Designing a minibinder against the ribosomal silencing factor RsfS

The binder covers a patch of RsfS, from Bacteroidota, made up of a beta-sheet face, its neighbouring loops and a short helical stretch. The starting design is a 66-residue minibinder that meets this surface mainly through its first two helices.

Target sequence: MQGQNKPGDIINCIIEGIKEKKGEEIVKLDLKNLEQAVTDYFIICHANSNRQVDAIADHVEKNLRKQYQEHVLHKEGTSQAEWILLDYANIVVHVFKKDVRNTYKLEELWGDGELTRISDLKEQE

Starting binder: MEESRRALYLFLERIRERSRRNPSRKVIDRNLRILRKMLKILEDDEEAREIIEELIREFEEMRRRR

All structures here are predicted, and every verdict on binding is computed from their interfaces rather than measured. Each mutant is built from the current lead, initially the starting design, and compared with it. Swaps are always in the binder.

Q: What happens with R to S at position 30?

A: Predicted affinity falls. In the second helix, R30 lies against target L34 and hydrogen-bonds to the backbone of target E35 and Q36. Serine only touches Q36, probably because it is too short to bridge to that loop backbone. Some first-helix contacts also disappear, and the swap is dropped.

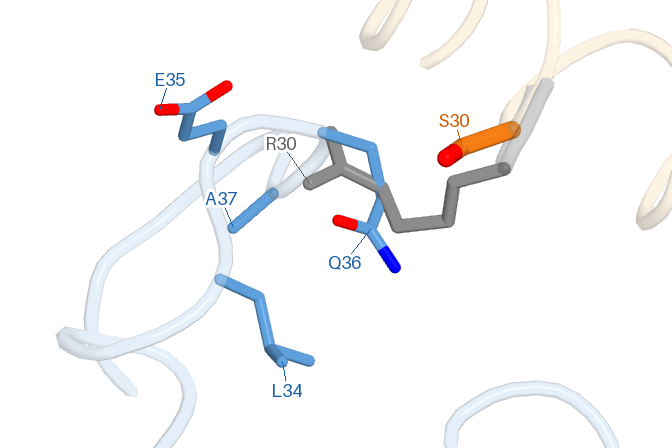
R to S at position 30 beside target L34, E35 and Q36, with the old side chain gray, the new one orange and target residues blue. Only one of the repeated predictions is pictured each time, with dashes for its possible hydrogen bonds; a bond that most other predictions lack is treated as absent in the text.

Q: How does E to N at position 3 fare?

A: It is predicted to be neutral. E3, early in the first helix, hydrogen-bonds to the backbone of target T78, S79 and Q80. Asparagine makes fewer contacts but still bonds to S79 and touches Q80, which may be enough. The lead keeps E3.

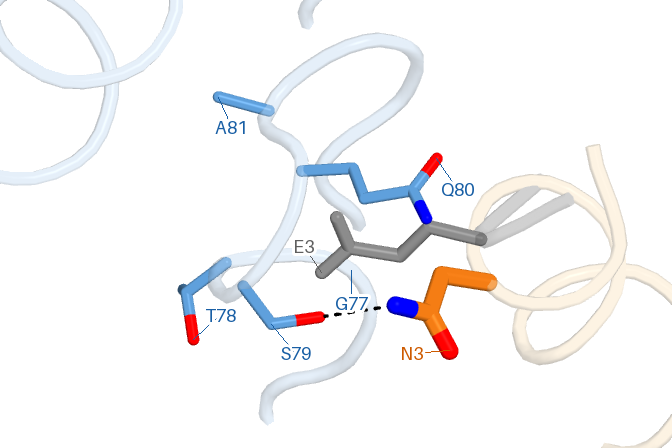
E to N at position 3, with target G77 through A81.

Q: What does F to L at position 11 do?

A: Predicted affinity rises sharply. From the first helix, F11 contacts target F42, H94 and W110. Leucine keeps F42 and H94 and trades W110 for W83, while binder I34 gains target L109. A smaller, more flexible hydrophobic side chain may let both helices settle better on this aromatic patch. This mutant becomes the current lead.

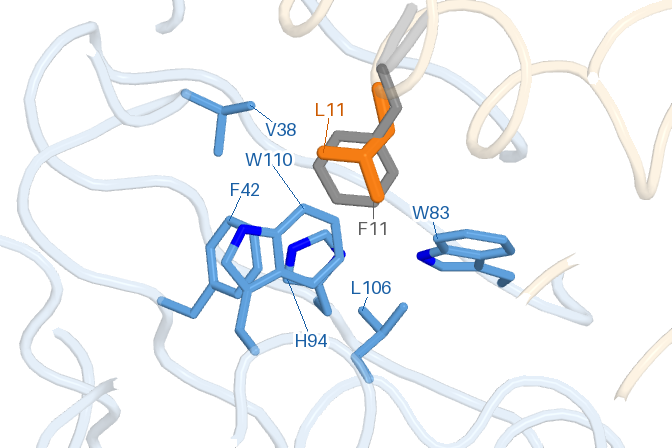
F to L at position 11, among target F42, W83, H94 and W110.

Q: What about R to K at position 6?

A: The ranking hardly moves. R6, in the first helix, forms a salt bridge with target E76. Lysine keeps the charge and the contact but loses the bridge, while binder R5 and R21 gain hydrogen bonds elsewhere. The lead is unchanged.

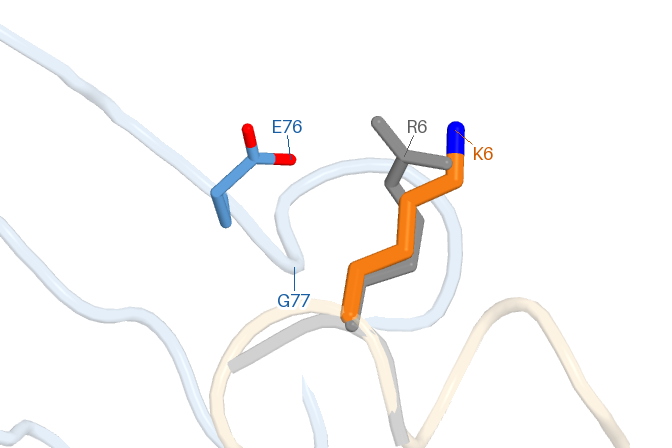
R to K at position 6, near target E76 and G77.

Q: And R to H at position 6?

A: This too is predicted to be neutral, and is set aside. Histidine, usually uncharged, rests against target E76 without a salt bridge. Together with the lysine result, this suggests that the bridge contributes little.

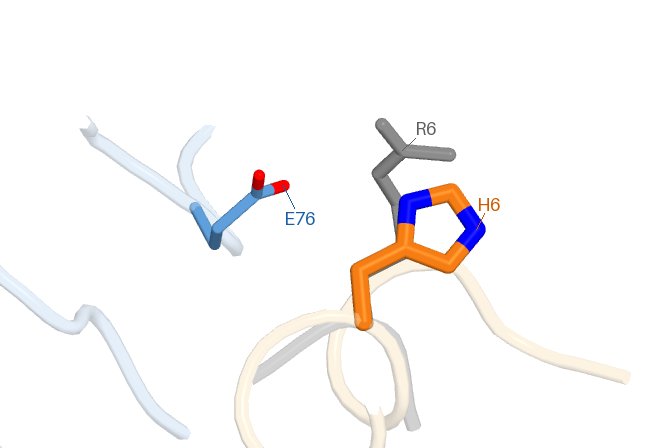
R to H at position 6, beside target E76.

Q: What comes of E to Q at position 3 with S to E at position 19?

A: Predicted affinity holds steady. Glutamine keeps contact with target Q80 but loses S79. S19, in the first helix, only grazes target Q36, and glutamate there finds no lasting partner. Both positions seem peripheral, and neither swap is kept.

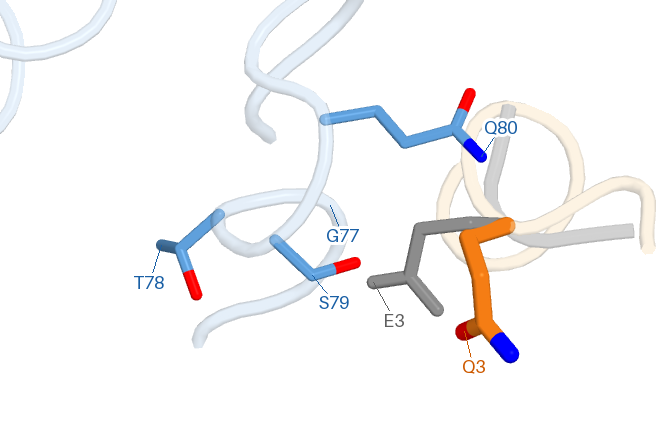
E to Q at position 3, with target G77 through Q80.

Q: How does R to N at position 30 compare?

A: It is predicted to impair binding. Like serine, asparagine touches target Q36 but gives up L34 and the backbone hydrogen bonds. Binder S24 also loses its bond to target E35. Polarity apparently cannot replace arginine's reach, so R30 stays.

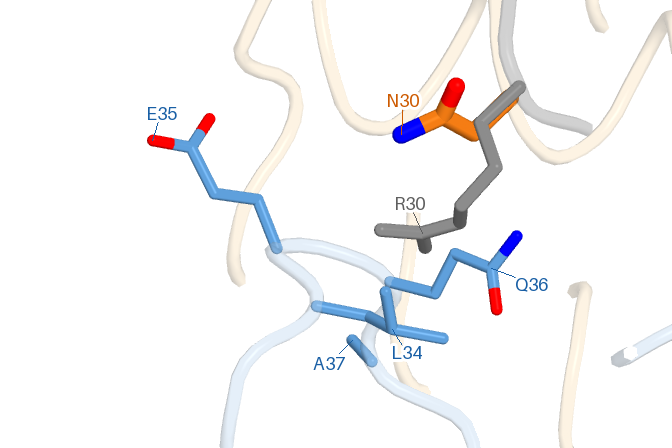
R to N at position 30, beside target L34, E35 and Q36.

Q: What follows from R to K at position 33?

A: The mutant ranks level with the current lead, which stays. R33, in the second helix, forms a salt bridge with target D112, whereas lysine makes no consistent target contact. That charge pair appears dispensable, perhaps because water competes for it.

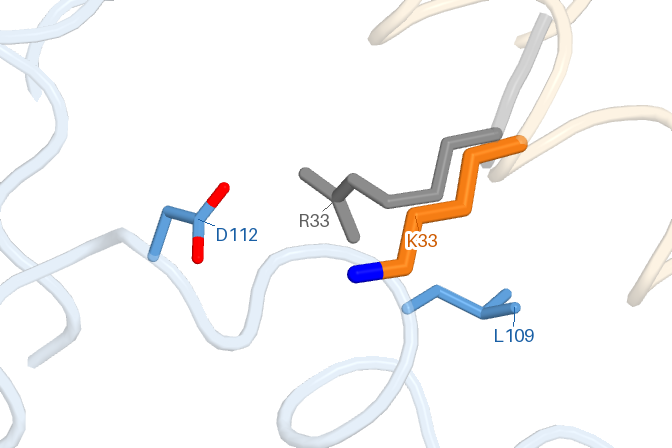
R to K at position 33, near target L109 and D112.

Q: What is the effect of L to Y at position 10?

A: The swap is predicted to be beneficial. L10, in the first helix, rests on H74 and L85 of the target's sheet. Tyrosine keeps both, extends to target E76 and D87, and hydrogen-bonds to D87. A ring with a hydroxyl tip plausibly suits this partly greasy, partly acidic surface. Y10 joins the current lead.

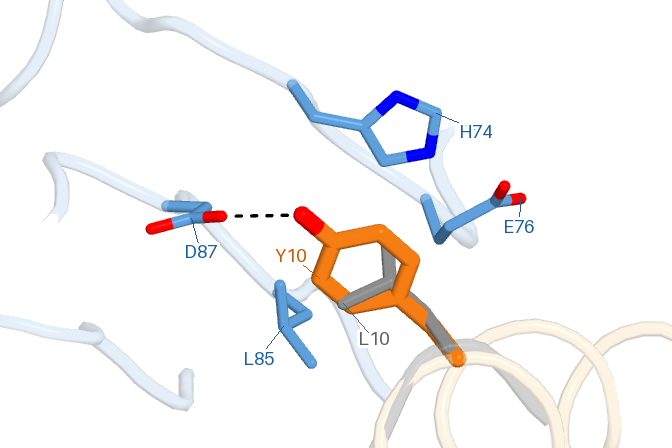
L to Y at position 10, with target H74, E76, L85 and D87.

Q: What happens when R to I at position 14 accompanies I to N at position 41?

A: The pair ranks higher. In the first helix, isoleucine keeps R14's contact with target V38 but loses its hydrogen bonds to the backbone of target V38 and A89. The salt bridge to target D87 passes to binder R18. In the second helix, I41's packing against target T103 and Y104 gives way to a hydrogen bond from N41 to the Y104 backbone. Either swap could account for the gain, and both are carried forward.

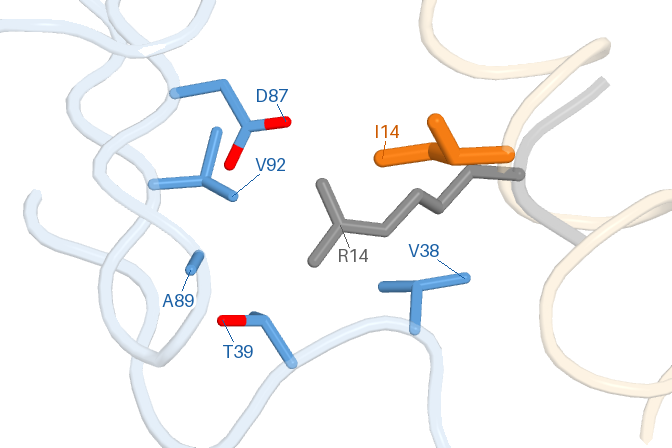
R to I at position 14, near target V38, D87 and A89.

Q: What does R to A at position 18 do?

A: Predicted affinity is essentially unchanged. R18, in the first helix, touches target V38, hydrogen-bonds to its backbone and pairs with target D87. Alanine loses all this, though its own backbone bonds to target Q36. The contacts do not explain why so little changes. The lead keeps R18.

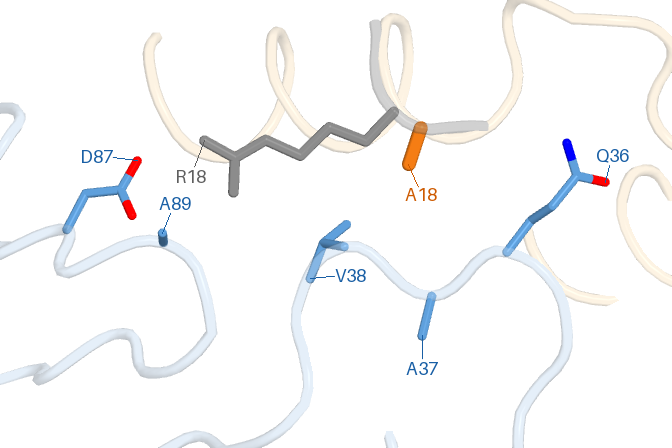
R to A at position 18, with target Q36, V38 and D87.

Q: How does L to V at position 42 fare?

A: It is predicted to be neutral and is not adopted. From the loop after the second helix, either side chain leans on target Y104, and in the mutant binder M38 reaches Y104 too. A smaller hydrophobic residue seems sufficient.

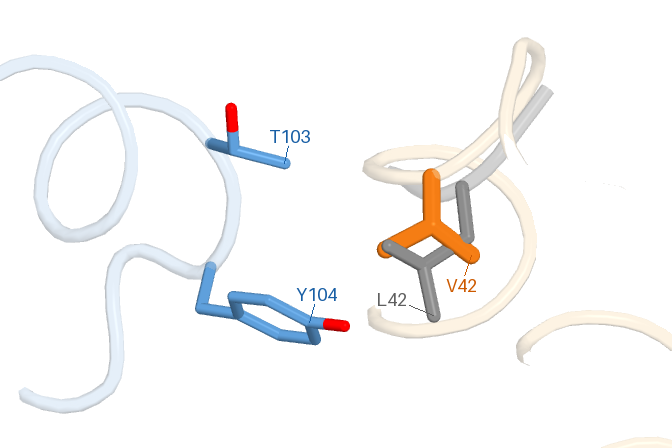
L to V at position 42, beside target T103 and Y104.

Q: What about I to K at position 14?

A: The mutant ranks about the same, so I14 stays. Lysine still lies against target V38 and forms a salt bridge with target D87, but binder R18 loses its own bridge to D87. One charge pair may simply replace another.

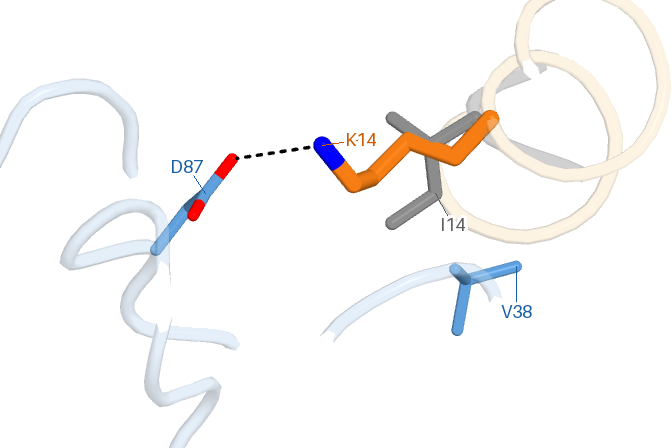
I to K at position 14, with target V38 and D87.

Q: What comes of I to M at position 15?

A: Predicted binding barely shifts. I15, in the first helix, touches target V38 and W110, while methionine holds only W110. Binder L11 picks up target F42, which may compensate. The lead retains isoleucine.

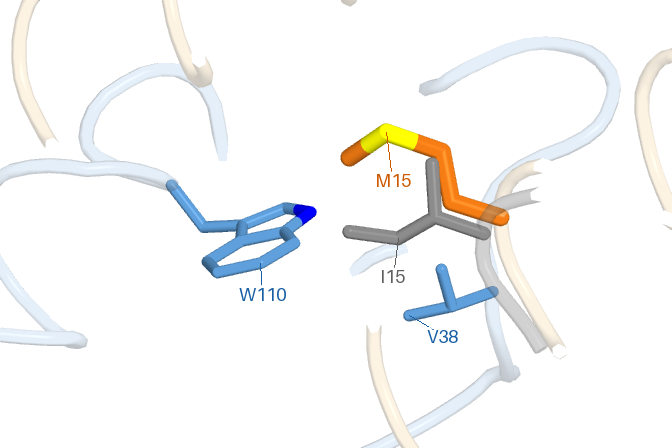
I to M at position 15, near target V38 and W110.

Q: How do I to K at position 14 and R to A at position 18 behave together?

A: The combination is predicted to be neutral, like each swap alone. K14 keeps contact with target V38 and takes over the salt bridge to target D87, while A18 merely brushes the target loop from Q36 to V38. It seems to matter little which position supplies the charge. Neither swap is kept.

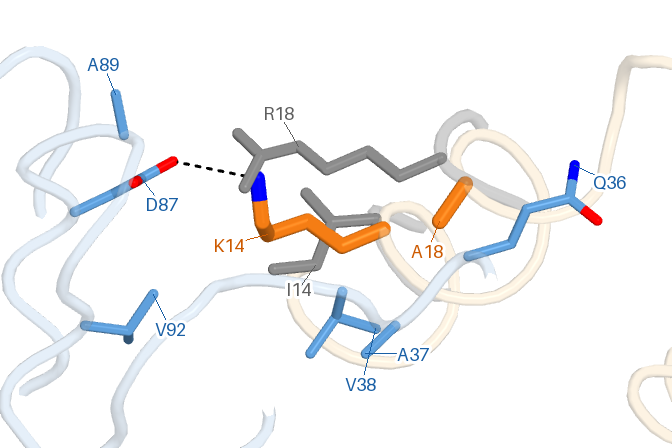
I to K at position 14 and R to A at position 18, around target V38 and D87.

Q: What is the effect of R to A at position 21?

A: Predicted affinity stays level, and the lead stands. This residue, in the loop after the first helix, hydrogen-bonds to target Q36 through its own backbone. Alanine does the same, which probably explains the tolerance.

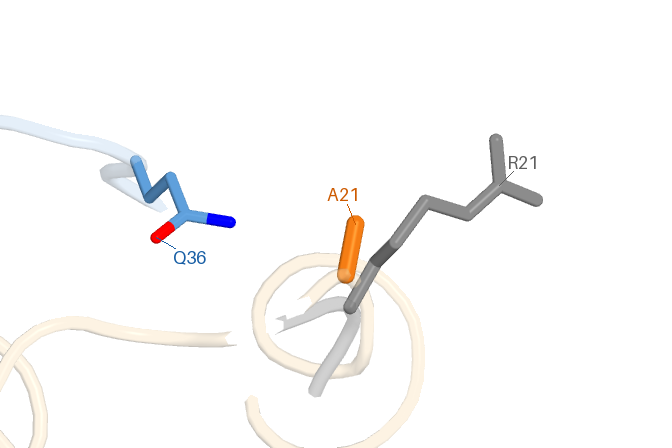
R to A at position 21, beside target Q36.

Q: What follows from A to M at position 7 with R to H at position 30?

A: Predicted affinity falls steeply. A7, in the first helix, sits against target W83 and L85, and methionine spreads further to target E76 and G77. H30 keeps target L34 but loses the backbone bonds to E35 and Q36, echoing the other swaps there. Binder Y10 and L11 also lose contact with target E76 and W110 respectively, so methionine may be crowding the helix. The blame cannot be divided between the swaps, and both are dropped.

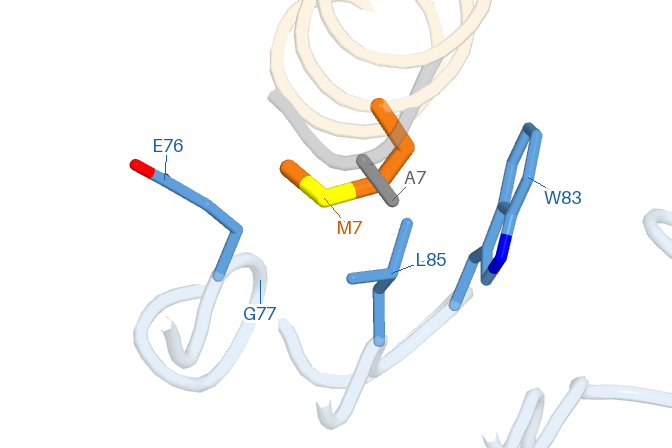
A to M at position 7, with target E76, G77, W83 and L85.

The best design overall carries four swaps: L to Y at position 10, F to L at position 11, R to I at position 14 and I to N at position 41. It ranks far higher than the start, and its interface is predicted with confidence.

Final binder: MEESRRALYYLLEIIRERSRRNPSRKVIDRNLRILRKMLKNLEDDEEAREIIEELIREFEEMRRRR

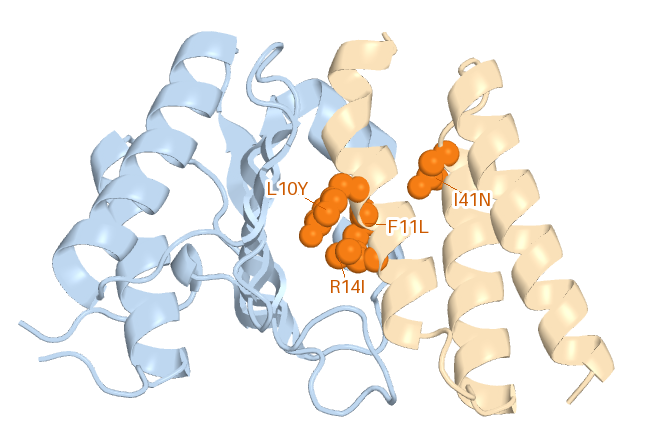
The final complex, with the target pale blue, the binder pale orange and side chains that differ from the start as orange spheres.

So what does this target want from a binder? The predictions favor leucine over phenylalanine at position 11, facing the aromatic patch around target W83 and W110. They favor tyrosine at position 10, covering target H74 and L85 and bonding to D87, and arginine at position 30, reaching the backbone of target E35 and Q36. I14 against target V38 and N41 at the backbone of target Y104 are favored as a pair, though lysine serves equally at 14.

Hydrophobic residues at binder positions 8, 15, 34, 38 and 42 complete the modelled interface around target Y104, L109 and W110, although only 15 and 42 are varied here. Positions 3, 6, 18, 19, 21 and 33 tolerate the swaps tried, and no individual salt bridge looks essential. The predictions argue against short polar side chains at position 30, and against combining histidine there with methionine at position 7.